The starting design was a 116-residue nanobody modelled against the immunity protein Imm1 from Intrasporangiaceae.

Target: MGETWSMLDDERTLDGTEAAALVSAHVDGGRLTTYFQSDRGRLLTVVSNGVRAMVVLMDGAGDAGEHAVSPGAAGSSDGYVLENGQVDTYEDSDTIPLADAVAAVRSIIDDGGPPSGASWSVDR

Starting nanobody: QVQLQESGGGLVQAGGSLRLSCAASGNISGYFLVGWYRQAPGKEREFVAGIIDEYTLYADSVKGRFTISRDNAKNTVYLQMNSLKPEDTAVYYCAAFILPKGRVYWGQGTQVTVSS

Here is the predicted structure of the unmutated complex.
């Protein structure tokens, strides 16, 4: 009796393996942003630049949420493309390698939260 | 910096309609989520309606009665509220969420009062 997830505005539910594969396939095909929503109203957002990703988990609309971080990373990277075509620049400390983002998506969807030991900033 | 200004609140009879507007004073390309929230006295603030990119989201309590829309040229978000009920009485807030770091900009709120 677990929480169920789908892409935003999609009826089909996904498990963590399917969602992780979808993020990877989107990035490989040039679609750099993917949104997921749960049946409990949570939102999971992945915005990639092809090598790194901004990953945000919100407990609901109106929640500033939390995001994955890379403590100690310096500098910034550009090329993060939102679904509306806007290109953003993020500090590398506020993003994680894409492989780690894919793993976080799997863990959040299958297990309800980020992997143990992952570094996240609570923004709420 | 982004400043949000709500307008359109007021007193209306049950069954009536109001249209709220939220004008942004700054240019935010890439609002992650923009939306409307409300807070009645003695209650926690609750989500009403929002836009993420081109997707609209609604609280169950307002689906079918409220419609959110955006005019990007005017940098303005609207909430059309139809079939209003006394339970909709609240201060309505506009908010814009920008990635990352949970940066959230809130308006000052506009009062909506629905009389029976």
């Amino acid at each position: 009796m677990g929480e169920t997830w789908s892409m935003l505005d999609d009826e089909r539910t996904l498990d963590g393996t399917e969602a992780a594969a979808l993020v990877s396939a989107h990035v490989d095909g040039g679609r750099l942003t993917t949104y997921f929503q749960s049946d409990r109203g949570r939102l999971l957002t992945v915005v990639s630049n092809g090598v790194r990703a901004m990953v945000v988990l919100m407990d609901g609309a109106g929640d500033a949420g939390e995001h994955a971080v890379s403590p100690g990373a310096a500098g910034s990277s550009d090329g993060y493309v939102l679904e509306n075509g806007q290109v953003d620049t993020y500090e590398d400390s506020d993003t994680i390698p894409l492989a780690d983002a894919v793993a976080a998506v799997r863990s959040i969807i299958d297990d309800g939260g980020p992997p143990s030991g992952a570094s996240w900033s609570v923004d709420r | 910096q982004v400043q949000l200004q709500e307008s359109g609140g007021g007193l209306v009879q049950a069954g009536g309609s109001l249209r709220l507007s939220c004008a942004a004073s700054g240019n935010i390309s890439g609002y992650f989520l923009v939306g409307w929230y409300r807070q009645a006295p003695g209650k926690e603030r609750e989500f009403v309606a929002g836009i993420i990119d081109e997707y609209t989201l609604y609280a169950d309590s307002v689906k079918g009665r409220f419609t959110i829309s955006r005019d990007n040229a005017k940098n303005t978000v609207y909430l059309q509220m139809n079939s209003l009920k006394p339970e909709d009485t609240a201060v309505y807030y506009c908010a814009a969420f920008i990635l990352p770091k949970g940066r959230v900009y809130w308006g000052q709120g506009t009062q909506v009062t629905v009389s029976s």

Residues are numbered sequentially along each chain, not by an antibody scheme. All structures and changes in binding were predicted computationally, not measured.

The nanobody sat across the target's strands and neighbouring loops. CDR1 and CDR2 gathered around target Y35, with CDR2 extending to target L8, D9 and E83. CDR3 lay against target M54, M58 and Y90, while framework residues Y37 and F47 met the target loop around A61.

## Design 1: I52L

I52 in CDR2 rested against target L8 and Y35. Judged against the starting design, the I52L variant's predicted hold was firmer, making it the current lead. Leucine kept only the Y35 contact, but binder D53 gained a hydrogen bond to the target N84 backbone. Moving the side-chain branch may have let the loop settle better.

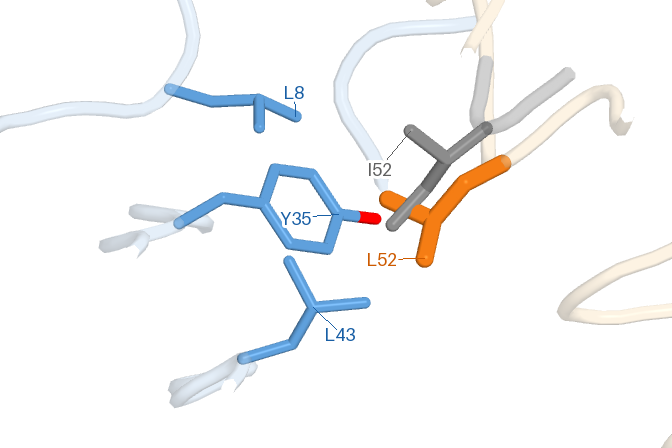
I52L near target L8, Y35 and L43, with the old side chain gray, the new one orange and target residues blue. Each close-up shows one of several predicted models, with close polar atoms joined by dashes; the discussion ignores those that don't recur across predictions.

## Design 2: L52F/Y55F

L52 touched target Y35, while Y55, also in CDR2, contacted target L8, D9 and Y35 and hydrogen-bonded to E83. With L52F/Y55F, the modelled complex weakened. F52 added target L8, but F55, lacking a hydroxyl, lost E83. Either substitution could have been responsible.

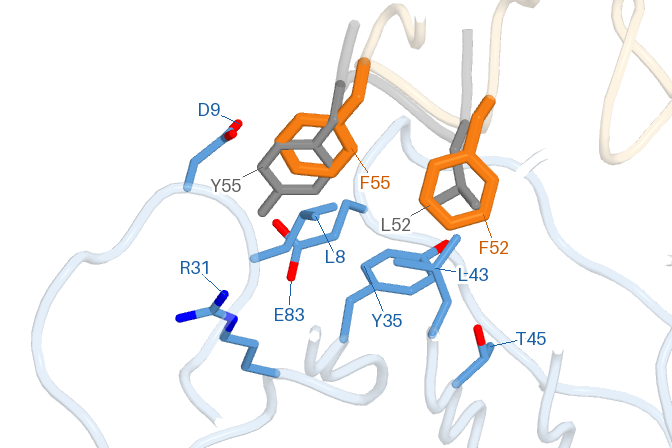
L52F/Y55F near target L8, D9, Y35 and E83.

## Design 3: G102F

G102 in CDR3 only grazed target A64 and D123. Swapping in G102F gave a stronger predicted binder, which became the current lead. The ring lay against target M54, H67, D94 and D123, probably filling space that glycine had left empty.

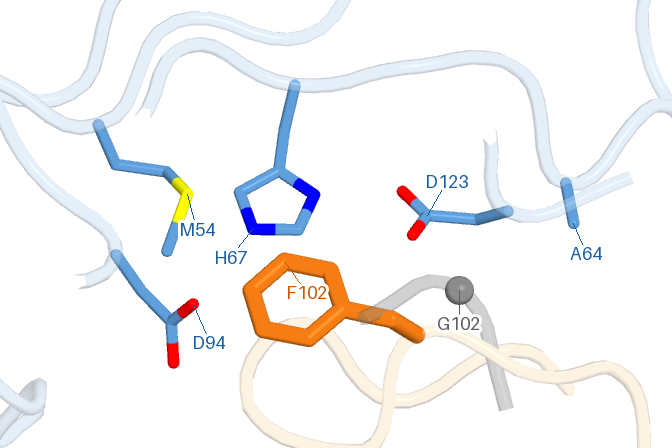
G102F near target M54, H67, D94 and D123.

## Design 4: G30A/F102I

G30 in CDR1 brushed target Q86, and F102 occupied the site around target H67. Relative to the current lead, G30A/F102I made the predicted interaction weaker. A30 formed a backbone hydrogen bond to Q86, while I102 traded the ring's partners for target V56, M58 and A64. That trade was a plausible cause, though not isolated.

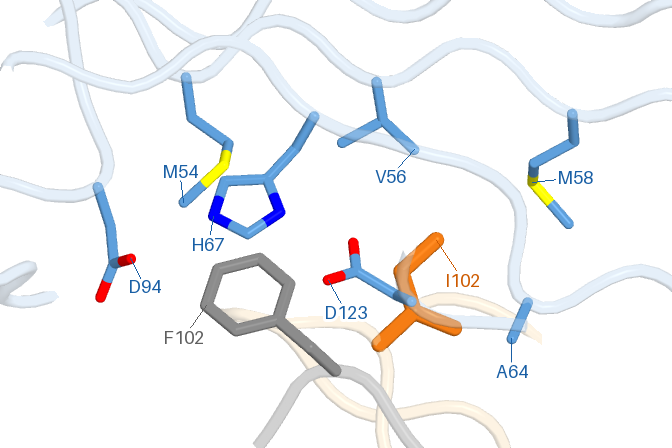
F102I near target M54, V56, M58 and H67.

## Design 5: S29Q

S29 in CDR1 lay at the fringe of target N84 and Q86. The S29Q variant's predicted hold was looser. Glutamine gained nothing, and elsewhere binder F32 lost target L82 and binder F102 lost target D94, suggesting a small shift in the pose.

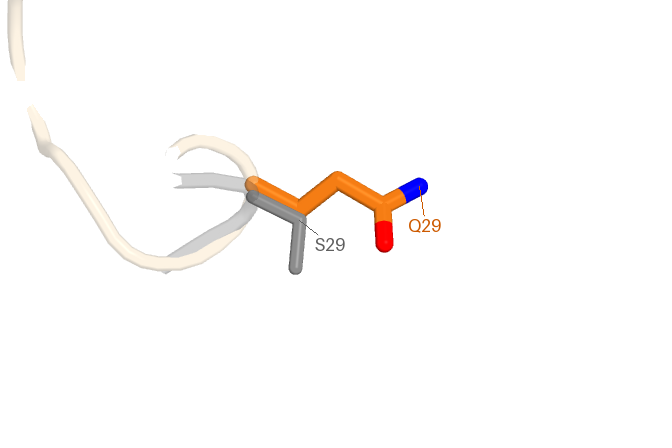
S29Q, with no target residue close enough to draw.

## Design 6: L33F/Y55G

L33 in CDR1 touched target A61, and Y55 spanned target L8, D9, Y35 and E83. Owing to L33F/Y55G, the modelled complex weakened greatly. No reliable binding arrangement emerged, so new contacts could not be assigned. Losing the ring at 55, crowding at 33, or both may have been responsible.

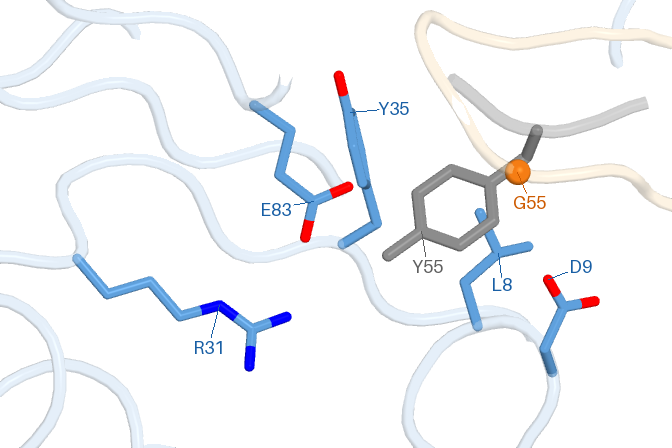
Y55G near target L8, D9, Y35 and E83.

## Design 7: D53N/F102V

D53 in CDR2 hydrogen-bonded to target Y35 and the backbone of E83 and N84, despite E83's nearby negative charge. F102 lay against target M54, H67, D94 and D123. Swapping in D53N/F102V left a weaker predicted binder. N53 removed the charge conflict but kept only the hydrogen bond to N84, and V102 reached just target V56 and A64. Either loss could have mattered.

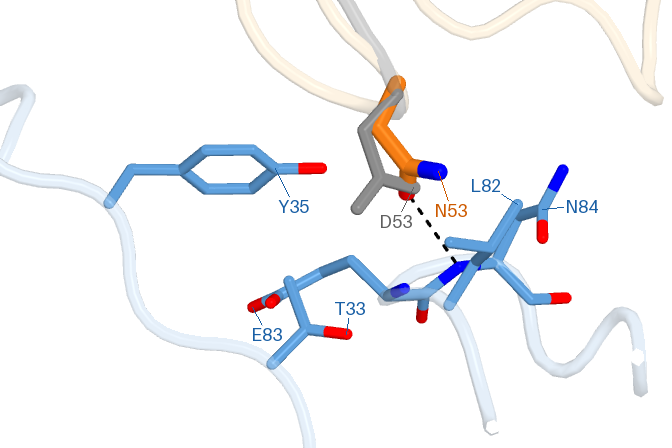
D53N near target Y35, E83 and N84.

## Design 8: G30L

G30 made only glancing contact with target Q86. G30L left the predicted interaction about as strong as in the current lead and was not retained. Leucine rested against Q86, but nonpolar contact with this polar side chain apparently added little.

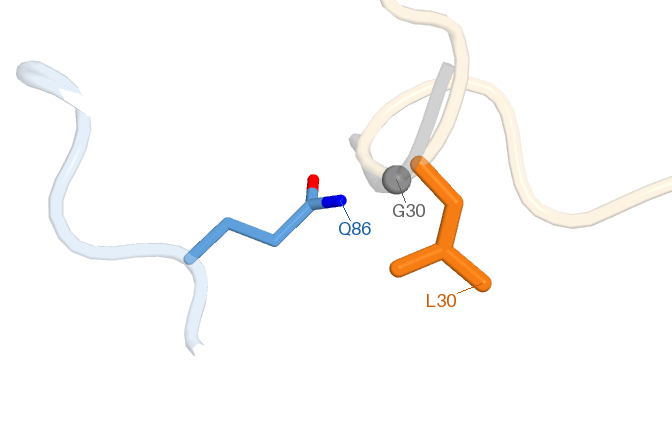
G30L beside target Q86.

## Design 9: E54Y

E54 in CDR2 touched target E83, placing two negative charges close together. Judged against the current lead, the E54Y variant's predicted hold was looser. Tyrosine removed the charge pairing and contacted target E83 and N84, while binder F32 lost target L82. The contacts offered no clear explanation.

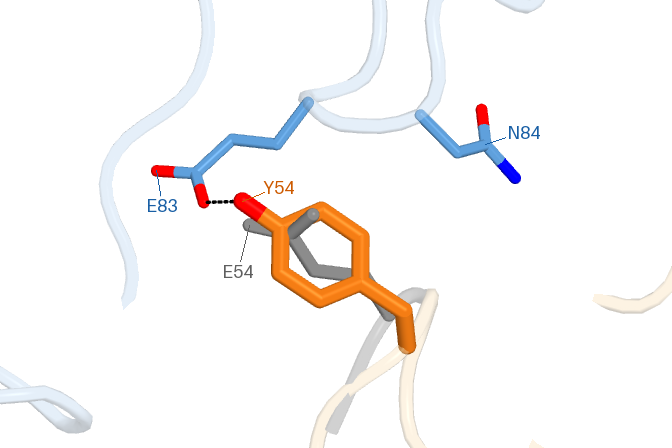
E54Y beside target E83 and N84.

## Design 10: F32L/F97Y

F32 in CDR1 touched target Y35, T45 and L82, and F97 in CDR3 touched target M58 and A64. With F32L/F97Y, the modelled complex strengthened, and both substitutions entered the current lead. L32 kept only Y35, Y97 kept both partners, and binder L52 regained target L8. A smaller residue at 32 may have eased the fit, but the two effects were not separated.

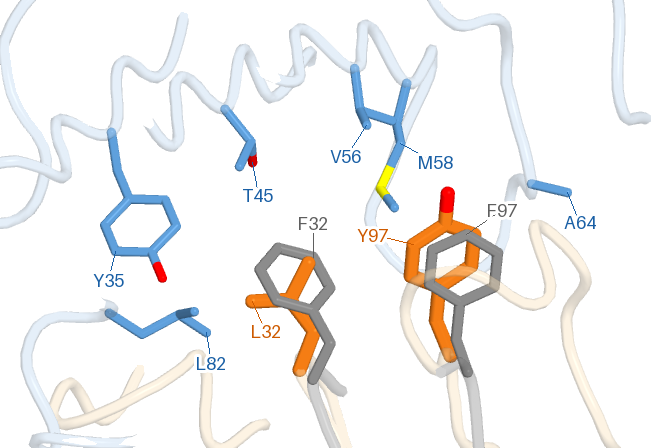
F32L/F97Y near target Y35, T45, M58 and A64.

## Design 11: G30S/V104Y

G30 skimmed target Q86, and V104 in CDR3 touched target D63 and A64. Swapping in G30S/V104Y produced a stronger predicted binder, which became the current lead. S30 remained peripheral, whereas Y104 added target M58 and G62 and hydrogen-bonded to the G62 backbone. Tyrosine's longer reach was the likelier contributor, although it was not tested alone.

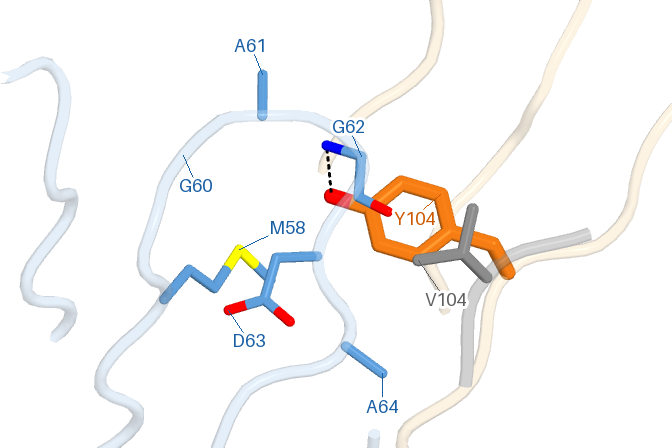
V104Y near target M58, G62, D63 and A64.

## Design 12: L52V/Y104V

L52 touched target L8 and Y35, and Y104 lay along target M58 and G62 to A64. Relative to the current lead, L52V/Y104V made the predicted interaction weaker. V52 added target L43, but V104 lost M58 and G62, and binder L33 and F47 lost target A61. This was consistent with Y104 securing the target loop, without excluding a cost from V52.

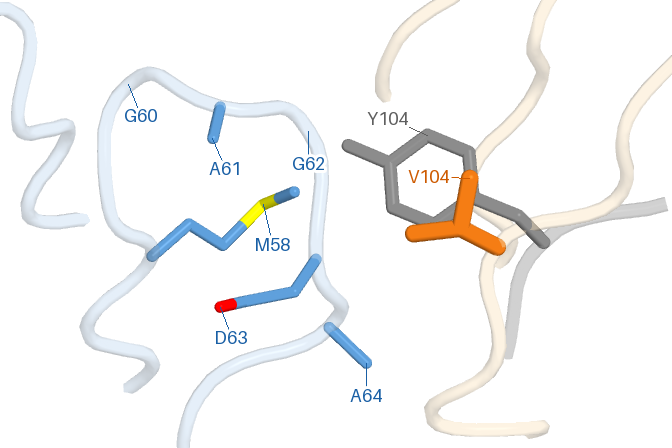
Y104V near target M58, G62, D63 and A64.

## Design 13: L52F

L52 sat against target L8 and Y35. The L52F variant's predicted hold was looser. Phenylalanine touched the same residues, so the contacts did not explain the decline. Its rigid ring may have fitted less well than leucine, and this could also have contributed in design 2.

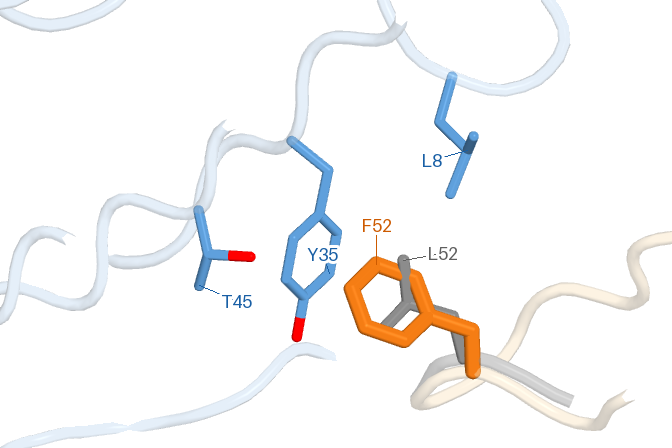
L52F near target L8, Y35 and T45.

## Design 14: F102P

F102 contacted target M54, H67, D94 and D123. Owing to F102P, the modelled complex weakened sharply. Proline retained only H67. It probably left the site largely empty while also constraining the CDR3 backbone.

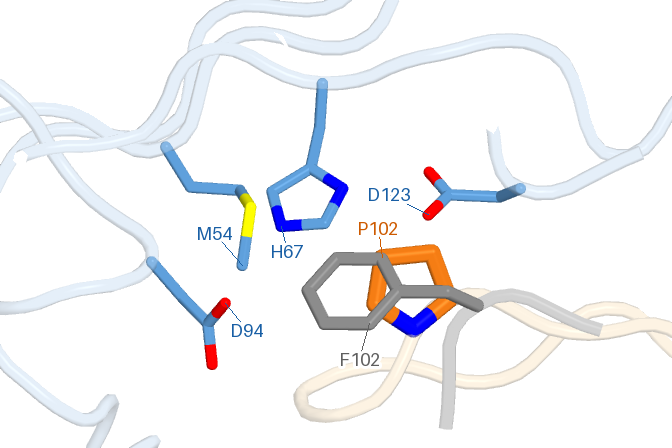
F102P near target M54, H67, D94 and D123.

## Design 15: F102Y

F102 lay beside target M54, H67 and the acidic D94 and D123. Swapping in F102Y left a weaker predicted binder. Tyrosine kept these partners and hydrogen-bonded to D94, but binder L33, Y37 and F47 lost interactions with target A61 or G62. Accommodating the hydroxyl may have tilted the nanobody away from that loop.

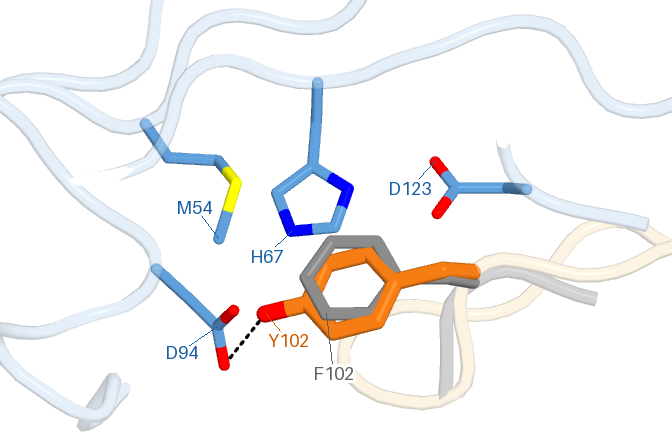
F102Y near target M54, H67, D94 and D123.

## Design 16: L52R

L52 provided nonpolar contact with target L8 and Y35. Relative to the current lead, L52R made the predicted interaction far weaker. Arginine kept both partners and hydrogen-bonded to target T45, but binder E54 lost target E83 and N84. Placing a long, charged side chain in this largely hydrophobic patch probably cost more than the bond returned.

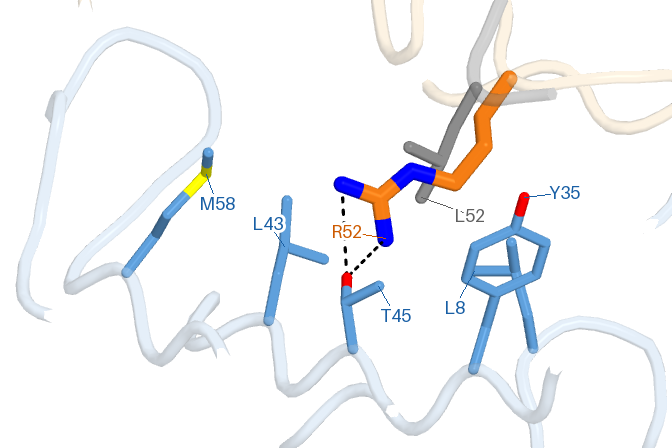
L52R near target L8, Y35, L43 and T45.

## Design 17: P100Y

P100 in CDR3 rested on target Y90. The P100Y variant's predicted hold was looser. Tyrosine also touched only Y90, and binder L33 lost target A61. Proline may have helped by holding CDR3 in shape.

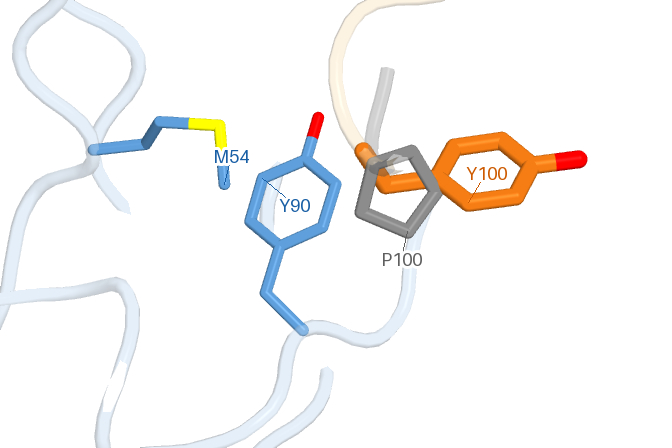
P100Y near target M54 and Y90.

## Design 18: D53G/Y55F

D53 hydrogen-bonded to target Y35 and the backbone of E83 and N84, and Y55 to target R31 and E83. With D53G/Y55F, the modelled complex stayed about as stable, and the current lead was kept. Those bonds disappeared, but F55 preserved the ring's packing, binder L32 and L52 reached target T45 and L43, and binder E54's backbone bonded to E83. These gains may have offset the losses.

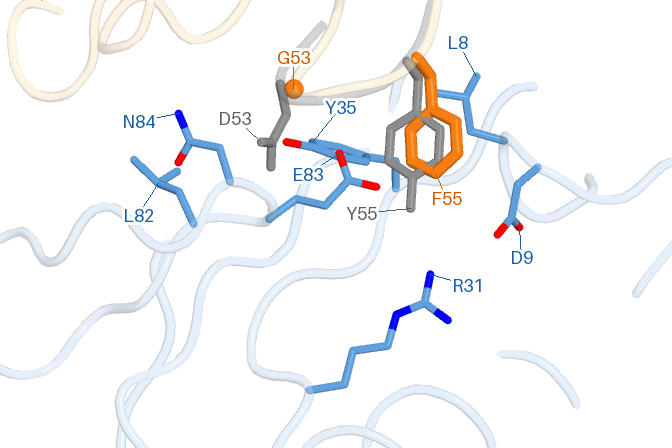
D53G/Y55F near target R31, Y35, E83 and N84.

## Design 19: E54H

E54 touched target E83 and N84. Swapping in E54H left a weaker predicted binder. Histidine hydrogen-bonded to E83 but lost N84, and binder D53 came close to E83's negative charge. As with E54Y, a ring suited this position less well than glutamate, for uncertain reasons.

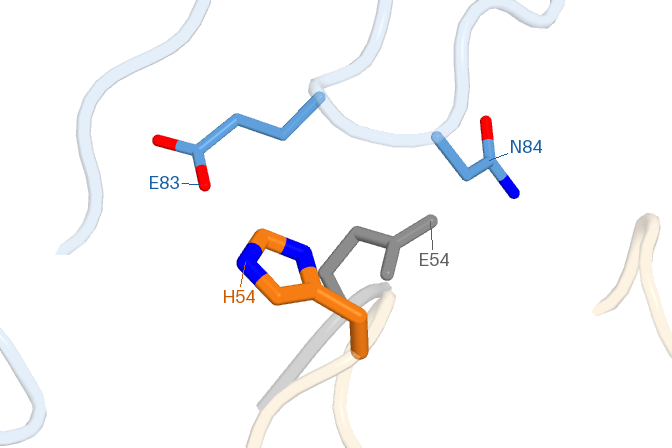
E54H beside target E83 and N84.

## Final design and target preferences

Design 11 was the best overall. It carried G30S/F32L/I52L/F97Y/G102F/V104Y and was predicted to bind far better than the starting design, with a confidently modelled interface.

Final nanobody: QVQLQESGGGLVQAGGSLRLSCAASGNISSYLLVGWYRQAPGKEREFVAGILDEYTLYADSVKGRFTISRDNAKNTVYLQMNSLKPEDTAVYYCAAYILPKFRYYWGQGTQVTVSS

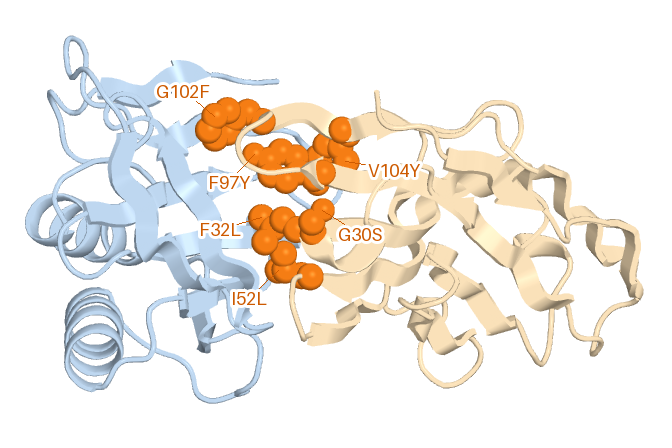
The final complex, with the target pale blue, the binder pale orange and side chains differing from the start as orange spheres.

The predictions favored hydrophobic side chains of particular shapes at two sites. Against target L8 and Y35, binder position 52 preferred leucine to isoleucine, phenylalanine and especially arginine. Against target M54, H67, D94 and D123, position 102 preferred phenylalanine to glycine, tyrosine and especially proline. Tyrosine at 104, supported by framework Y37 and F47, appeared to suit the target loop from A61 to A64, although that evidence came from paired substitutions, as did the support for L32 and Y97.

The predictions also favored retaining binder S29, E54 and P100, and probably an aromatic ring at 55. Position 30 was tolerant, and the side-chain hydrogen bonds of D53 and Y55 could be given up together at little predicted cost. They argued against charge at 52, rings at 54 and small side chains at 102. An added hydrogen bond did not ensure a predicted gain, particularly when packing was lost elsewhere.